Editing a nanobody against the bacterial UPF0250 protein PN36_04485

The surface this nanobody covers on UPF0250 protein PN36_04485 spans one face of a helix and the neighboring strands, including the target's C-terminal end. It offers aromatic and aliphatic side chains, along with backbone groups available for hydrogen bonding.

Target sequence: MNDEDIDLFDFPCEFSLKVMGKSADDFEVLIVKIVRRHCQDLGAVTTRSSKGGKYMSVTVAITAQSRIQLDALYTELSGHERVVMVL

Starting nanobody: EVQLQASGGGFVQPGGSLRLSCAASGATSGFRLAGWFRQAPGKEREFVSAIILFTDSIHYYADSVKGRFTISRDNSKNTVYLQMNSLRAEDTATYYCAWWTPEDSDDDYGYWGQGTQVTVSS

In silico complex, binder last:
Amino acid sequence: MNDEDIDLFDFPCEFSLKVMGKSADDFEVLIVKIVRRHCQDLGAVTTRSSKGGKYMSVTVAITAQSRIQLDALYTELSGHERVVMVL
Amino acid sequence: EVQLQASGGGFVQPGGSLRLSCAASGATSGFRLAGWFRQAPGKEREFVSAIILFTDSIHYYADSVKGRFTISRDNSKNTVYLQMNSLRAEDTATYYCAWWTPEDSDDDYGYWGQGTQVTVSS
Repeated sequence: MNDEDIDLFDFPCEFSLKVMGKSADDFEVLIVKIVRRHCQDLGAVTTRSSKGGKYMSVTVAITAQSRIQLDALYTELSGHERVVMVL
Repeated sequence: EVQLQASGGGFVQPGGSLRLSCAASGATSGFRLAGWFRQAPGKEREFVSAIILFTDSIHYYADSVKGRFTISRDNSKNTVYLQMNSLRAEDTATYYCAWWTPEDSDDDYGYWGQGTQVTVSS
């Protein structure tokens, strides 16, 4: 098995995730609530709308503690019906 | 700097298949997402598919390609693939690959180099 796959991260590390979904007044609150179930300390939260306003993104700064934590967080977010994409 | 090379396009009849490749070289650290966009003449670029580079199973598809296209990665080669099955005329476009970091927030994607042309015509 090839190791070039890779530890992209040295934990703990600063990590910024971006979550995209259809625009709604409660989307930021929804995303922050989900992230707080996985991470105790949140940094900056930034919200942006797409051109045309149909979609929005929420960017959340976290300190990621482990690969297991990130995998669980991304799995919950990417499986959520209100979420189009997580990166 | 990272360099991306897309290949595998071609001319194919409706119902046919193609496999696109996007090989990355250079400084690949920091990237979170890699994927494919396409643009037909006179139309806006549209998202096709993407895969998260640090997990085994998180991938995304535009509704128009779900069930027909499959994205995959081979990290030992820093390469992302798009298997396109059941091709339709509406899939005709130049396909661009992009690798993306969250810090590229102003344009929300990246793509480098030329695209690879896919033409689906009877």

Every structure and binding outcome here comes from computation, and none from experiment. Numbering runs sequentially along each chain, without an antibody scheme. Each mutant is compared with the parent sequence, the best design so far, and all edits are in the binder.

1. Q: P102 in CDR3 only grazes target S16, K18 and L87. What does P102V do? A: Predicted affinity increases, and the edit enters the parent sequence. V102 rests against target K18 and hydrogen-bonds to it through the backbone, while binder S105 gains contacts with target K18 and L87. Replacing proline frees a backbone NH and relaxes the loop's geometry, which probably helps it meet the target strand.

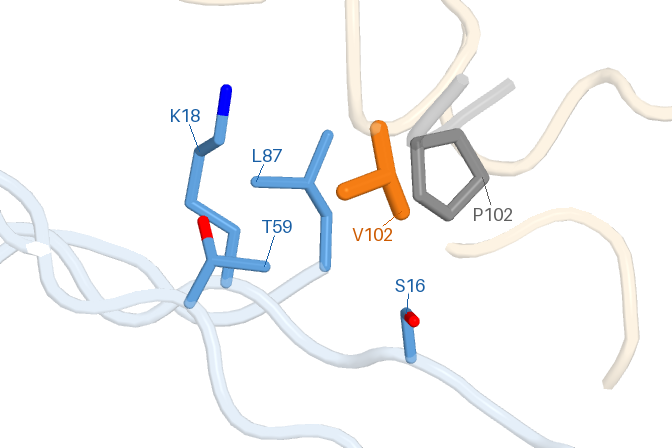
P102V is shown with target S16, K18, T59 and L87, with the old side chain gray, the new one orange and target residues blue. Dashes in these pictures mark polar contacts in a single prediction; only those that persist from model to model count as bonds in the text.

2. Q: F54 contacts target F9, F15, Y74 and R67, I58 lies against target Y74 and S78, and D106 forms salt bridges with target K18 and R48. How does F54L/I58F/D106N fare? A: It is computed to be highly unfavorable. No reliable binding pose emerges. Losing the ring at 54 or the charge at 106 could matter, as could crowding at 58.

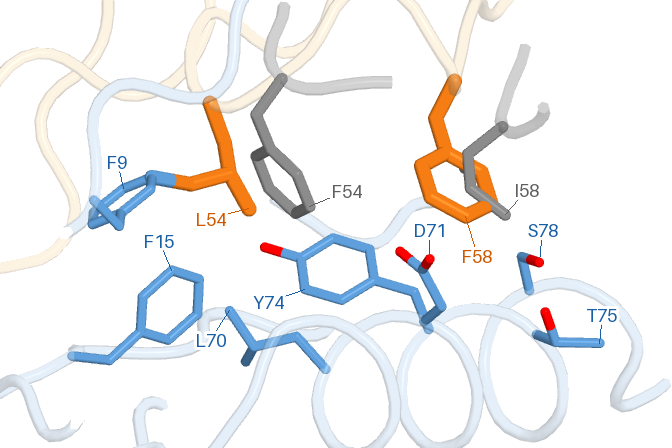
F54L and I58F are shown with target F9, F15, Y74 and S78.

3. Q: I52 in CDR2 sits against target Y74 and L87. What follows from I52R? A: Predicted affinity decreases sharply, and the complex cannot be modelled with confidence. In this parent sequence, a long, charged side chain may fit poorly into the hydrophobic space that isoleucine fills.

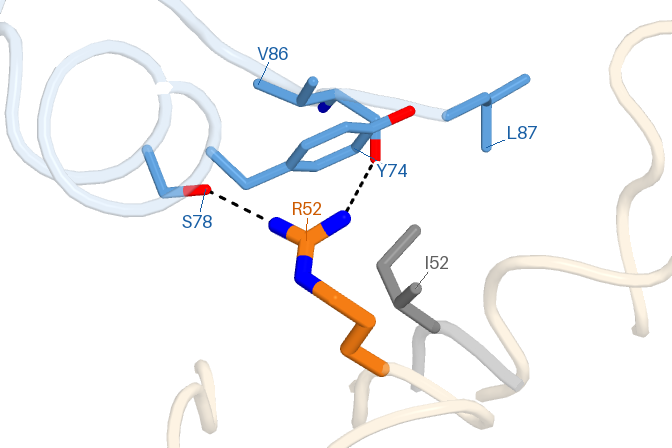
I52R is shown with target Y74, S78, V86 and L87.

4. Q: A50 and T101 lightly touch target M85 and L87, respectively, while S105 hydrogen-bonds to target K18 and contacts target L87. What is the effect of A50P/T101V/S105T? A: The mutant is computed to be very unfavorable. Its placement is too uncertain for contacts to explain why, though proline may distort the strand leading into CDR2.

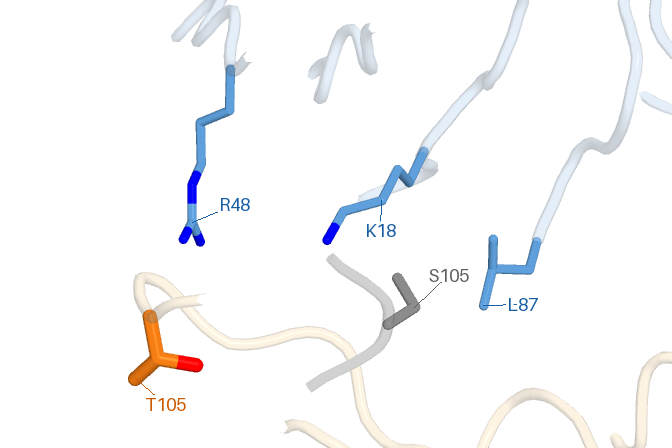
S105T is laid onto the parent's pose beside target K18, R48 and L87.

5. Q: T55 in CDR2 brushes target D5 and R67. What happens with T55D? A: Predicted affinity is essentially unchanged, so the parent sequence stays. D55 lies near the like charge of target D71, which may cancel any attraction to target R67.

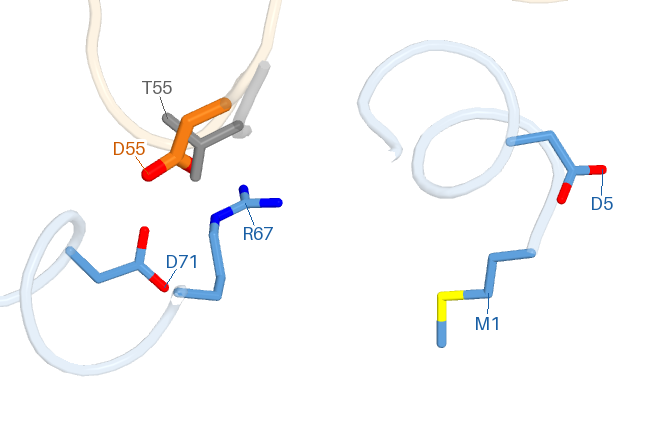
T55D is shown with target D5, R67 and D71.

6. Q: R32 in CDR1 lies against target F15 and L87 and hydrogen-bonds to target Y74 and the S16 backbone. S57 has no stable contact, and T101 grazes target L87. How does R32N/S57G/T101P compare? A: Predicted affinity decreases greatly, with no dependable pose. Asparagine is probably too short to replace arginine here, although the glycine and proline could also disturb their loops.

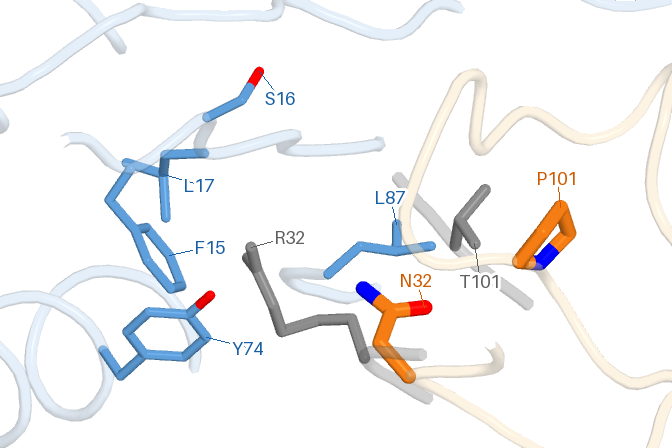
R32N and T101P are shown with target F15, S16, Y74 and L87.

7. Q: I58 contacts target Y74 and S78, D107 has no regular partner, and D108 forms a salt bridge with target K51. What does I58L/D107E/D108P do? A: It is computed to be strongly unfavorable, and the binding geometry is unresolved. Proline removes a charge and constrains CDR3, a plausible cause that cannot be separated from the other edits.

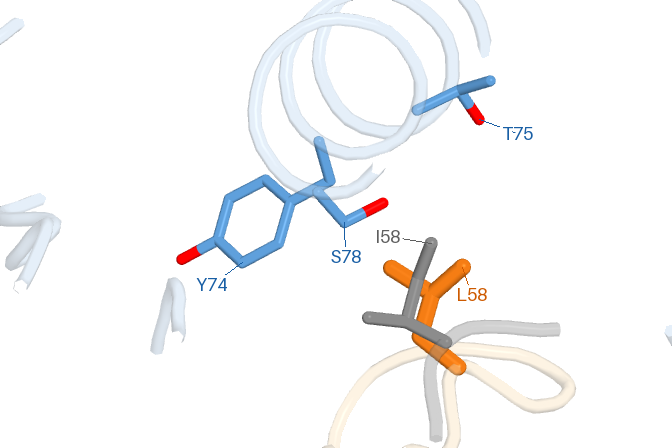
I58L is laid onto the parent's pose beside target Y74, T75 and S78.

8. Q: D108 in CDR3 pairs with target K51. What comes of lengthening it with D108E? A: Predicted affinity stays about level, and the edit is not kept. E108 retains the salt bridge, while the pose shifts and binder R73 and S105 lose contacts with target D5 and L87, respectively. Either acid seems to serve.

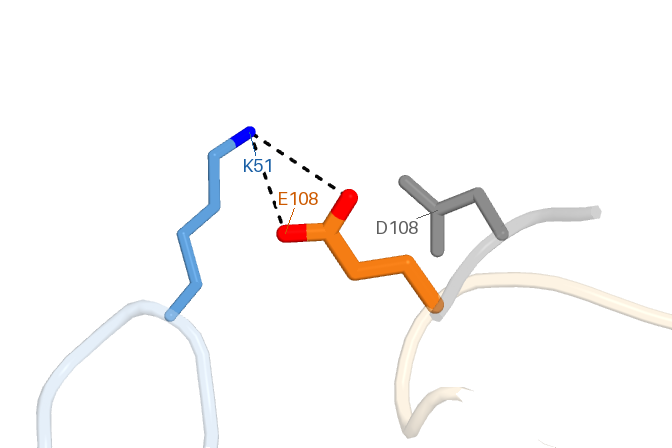
D108E is shown with target K51.

9. Q: I58 meets target Y74 and S78, V102 holds target K18, and D106 pairs with target K18 and R48. How does I58Y/V102S/D106Q fare? A: Predicted affinity decreases steeply. There is no trustworthy pose to inspect, but weaker packing and charge pairing around target K18 could contribute, as could the bulk of tyrosine.

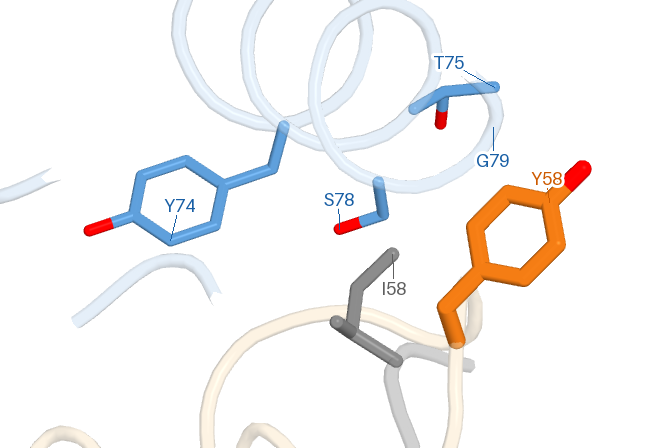
I58Y is shown with target Y74, T75, S78 and G79.

10. Q: L33 in CDR1 rests on target M85 and L87, I52 contacts target Y74 and L87, and T55 brushes target D5 and R67. What does L33G/I52R/T55F do? A: Predicted affinity increases greatly, and this mutant becomes the parent sequence. F55 nestles against target D7, F9, R67 and L70, with a backbone hydrogen bond to that D7. R52 lies on target Y74, and G33 only skims target L87. The pose shifts, bringing framework F37 and F47 to target Y55, while binder F54 leaves target F9 and R67. The new ring plausibly fills a patch that threonine hardly reaches, though no edit can take sole credit. I52R is very unfavorable alone, so its effect appears to depend on its neighbors.

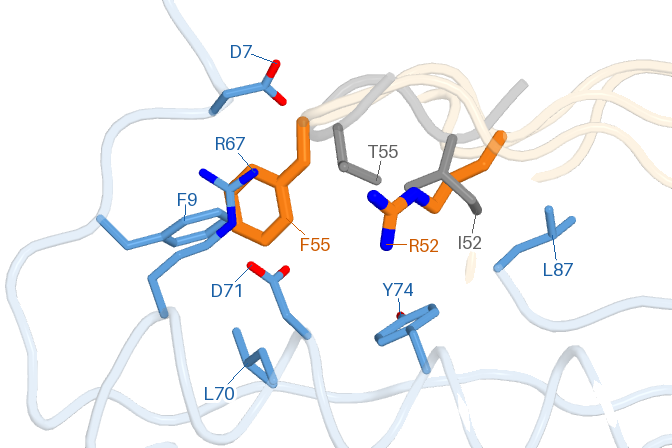
T55F and I52R are shown with target D7, F9, R67, L70 and Y74.

11. Q: In CDR3, W100 covers target M85 and L87, while D107 and G110 make no lasting contact. What results from W100M/D107Y/G110A? A: The combination is computed to be favorable and is carried forward. M100 keeps the same partners, and Y107 and A110 find no stable ones. Binder V102 gains target L87, and framework E46 pairs with target K54, while binder F37 and E44 leave target Y55 and K54. Flexible methionine may let CDR3 settle more closely, but the other edits could also shape the loop.

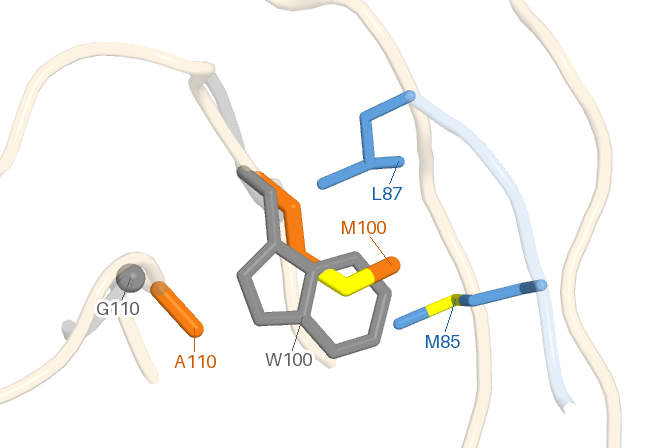
W100M and G110A are shown with target M85 and L87.

12. Q: F55 now sits against target F9, R67 and L70, and its backbone hydrogen-bonds to target N2 and D5. What is the effect of F55H? A: Predicted affinity decreases sharply. H55 touches target I6 and R67 and hydrogen-bonds to target D71, but leaves target F9 and L70. Binder I58 and Y60 also lose packing. This single edit suggests that new polar contacts cannot make up for phenylalanine's hydrophobic fit.

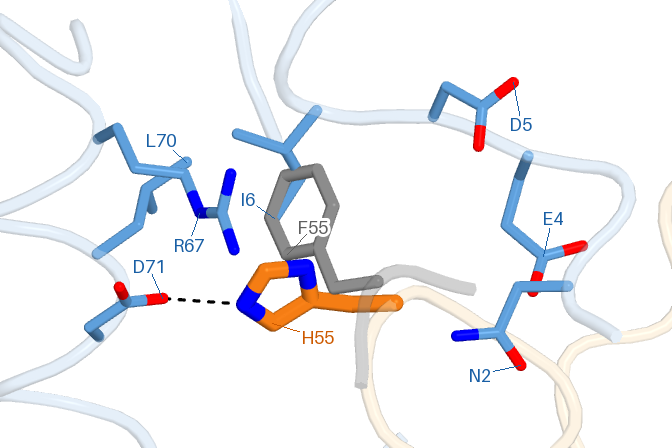
F55H is shown with target I6, R67, L70 and D71.

13. Q: G33 skims target L87, F55 occupies the target patch of F9, R67 and L70, and E103 has no stable partner. How does G33L/F55E/E103D compare? A: It is computed to be unfavorable. L33 regains target M85 and L87, but neither E55 nor D103 holds a contact, and binder F54 leaves target F15 and Y74. Lost aromatic packing probably outweighs what leucine restores.

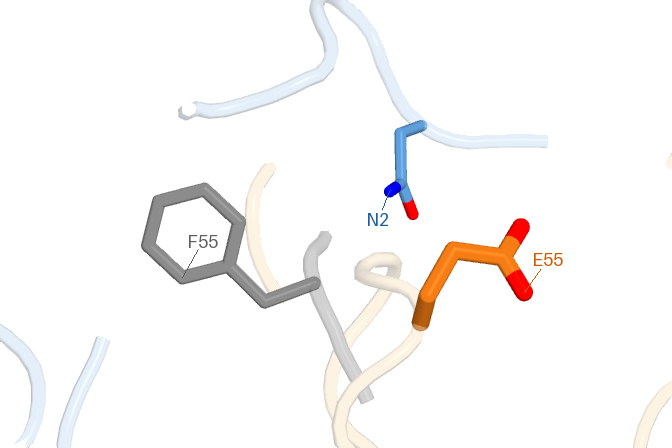
F55E is shown near target N2, with the parent binder laid onto the mutant's pose.

14. Q: G33 is just within reach of target L87, F55 contacts target F9, R67 and L70, and S57 has no regular contact. What does G33M/F55G/S57T do? A: A large decrease in predicted affinity follows. M33 reaches target L87, G55 merely grazes target D5, and T57 stays unengaged. Target D71 pairs with binder R52 but also lies near the like charge of binder D56. Removing the ring likely empties the patch and loosens CDR2.

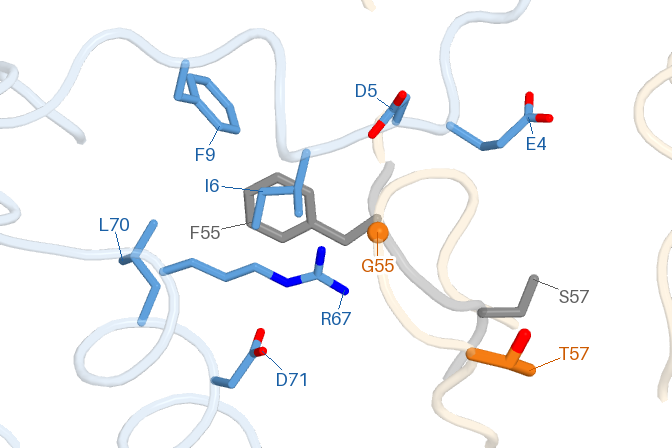
F55G and S57T are shown with target D5, F9, R67, L70 and D71.

15. Q: F55 lies on target F9, R67 and L70, D104 forms salt bridges with target K18 and R48, and Y109 rests on target M20. What happens with F55Y/D104N/Y109P? A: Predicted affinity decreases. Binder Y55 keeps the patch and adds hydrogen bonding to target D71 and the R67 backbone. However, N104 has only a backbone hydrogen bond to target K18, P109 loses target M20, and binder R32 and F54 lose contacts with target Y74. The CDR3 losses may explain the result, leaving tyrosine's own effect uncertain.

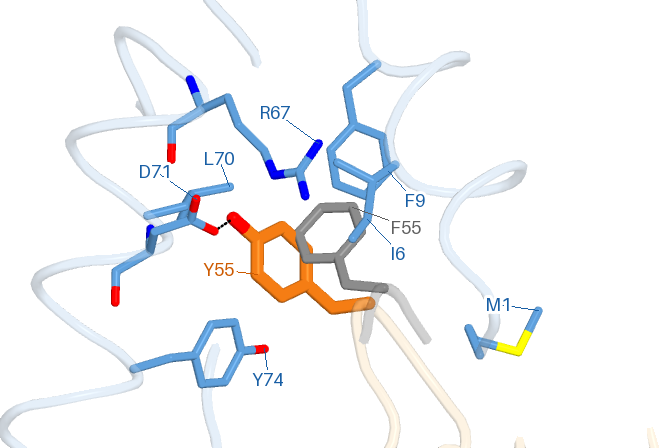
F55Y is shown with target F9, R67, L70, D71 and Y74.

16. Q: F55 covers target F9, R67 and L70, D56 bonds with target N2 and R67, and V102 contacts target S16, L17, K18 and L87. How does F55E/D56H/V102M fare? A: The mutant is computed to be highly unfavorable. E55 touches target F9 and forms a salt bridge with target R67, but H56 has no stable partner and M102 loses target L87. The relocated salt bridge apparently cannot offset the reduced packing.

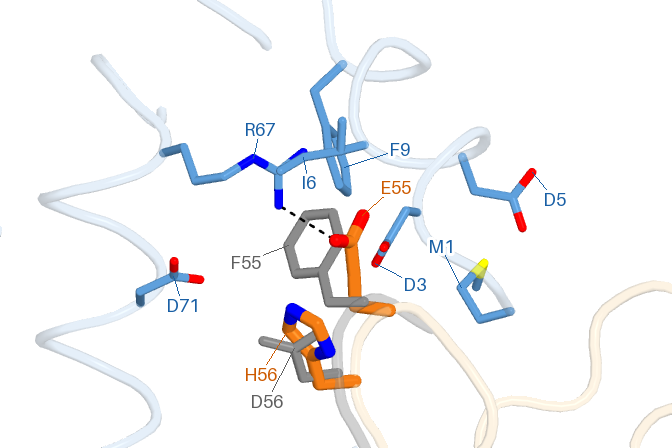
F55E and D56H are shown with target D5, F9, R67 and D71.

17. Q: R32 engages target F15, S16, Y74 and L87, L53 has no lasting contact, and F55 rests on target F9, R67 and L70. What follows from R32K/L53K/F55L? A: Predicted affinity decreases greatly, and no credible pose is found. Lysine may fail to reproduce arginine's hydrogen bonds, and leucine lacks phenylalanine's flat face, but the individual effects are unresolved.

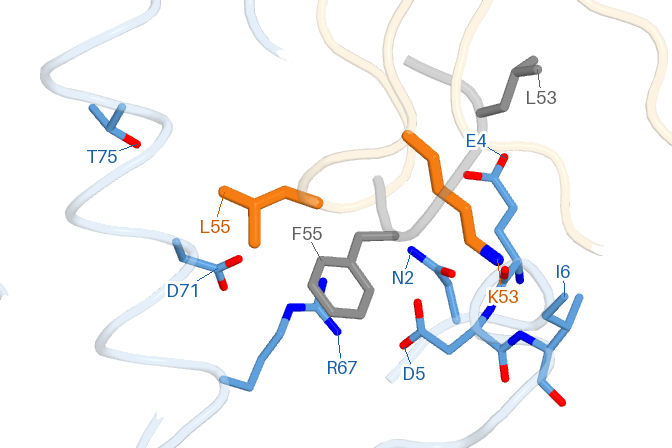
F55L and L53K are laid onto the parent's pose beside target N2, D5, R67 and D71.

The best design overall is mutant 11, which carries L33G/I52R/T55F/W100M/V102 in place of P102, along with D107Y/G110A. Its predicted affinity is far higher than the starting nanobody's, and its interface is modelled with confidence.

Final sequence: EVQLQASGGGFVQPGGSLRLSCAASGATSGFRGAGWFRQAPGKEREFVSAIRLFFDSIHYYADSVKGRFTISRDNSKNTVYLQMNSLRAEDTATYYCAWMTVEDSDYDYAYWGQGTQVTVSS

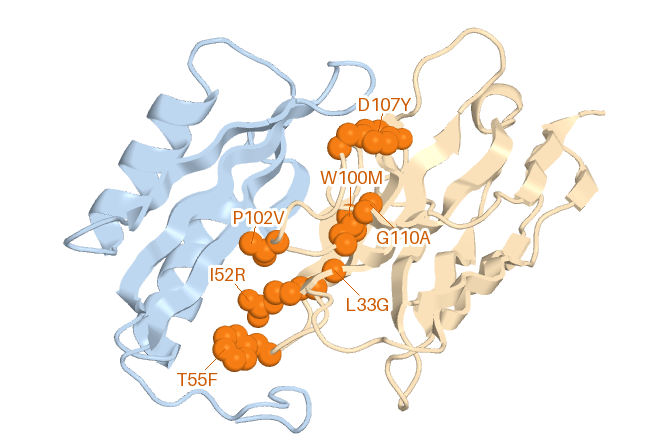
The final complex is shown with the target pale blue, the binder pale orange and the side chains that differ from the start as orange spheres.

Against this target, the predictions favor an aromatic CDR2, with F55 on target F9, R67 and L70, and F54 on target F15, Y74 and L87. Binder R52 and I58 also meet target Y74, and R32 adds both packing and hydrogen bonds. Along the strands, the favored design places hydrophobic M100 on target M85 and L87, V102 with its available backbone beside target K18, and aromatic F37 and Y109 on target M20. Framework F47 and Y60 extend the interface to target Y55 and V86, respectively. Acidic side chains complement the target's basic ones: binder D56 pairs with R67, binder D104 with K18 and R48, and binder E46 with K54.

The predictions disfavor histidine in place of F55, and arginine at 52 without accompanying edits. Mutants that make F55 acidic, glycine or leucine, replace R32, remove the acids facing target K18 and R48, or introduce proline are also computed to be unfavorable, although those cautions rest on combined edits.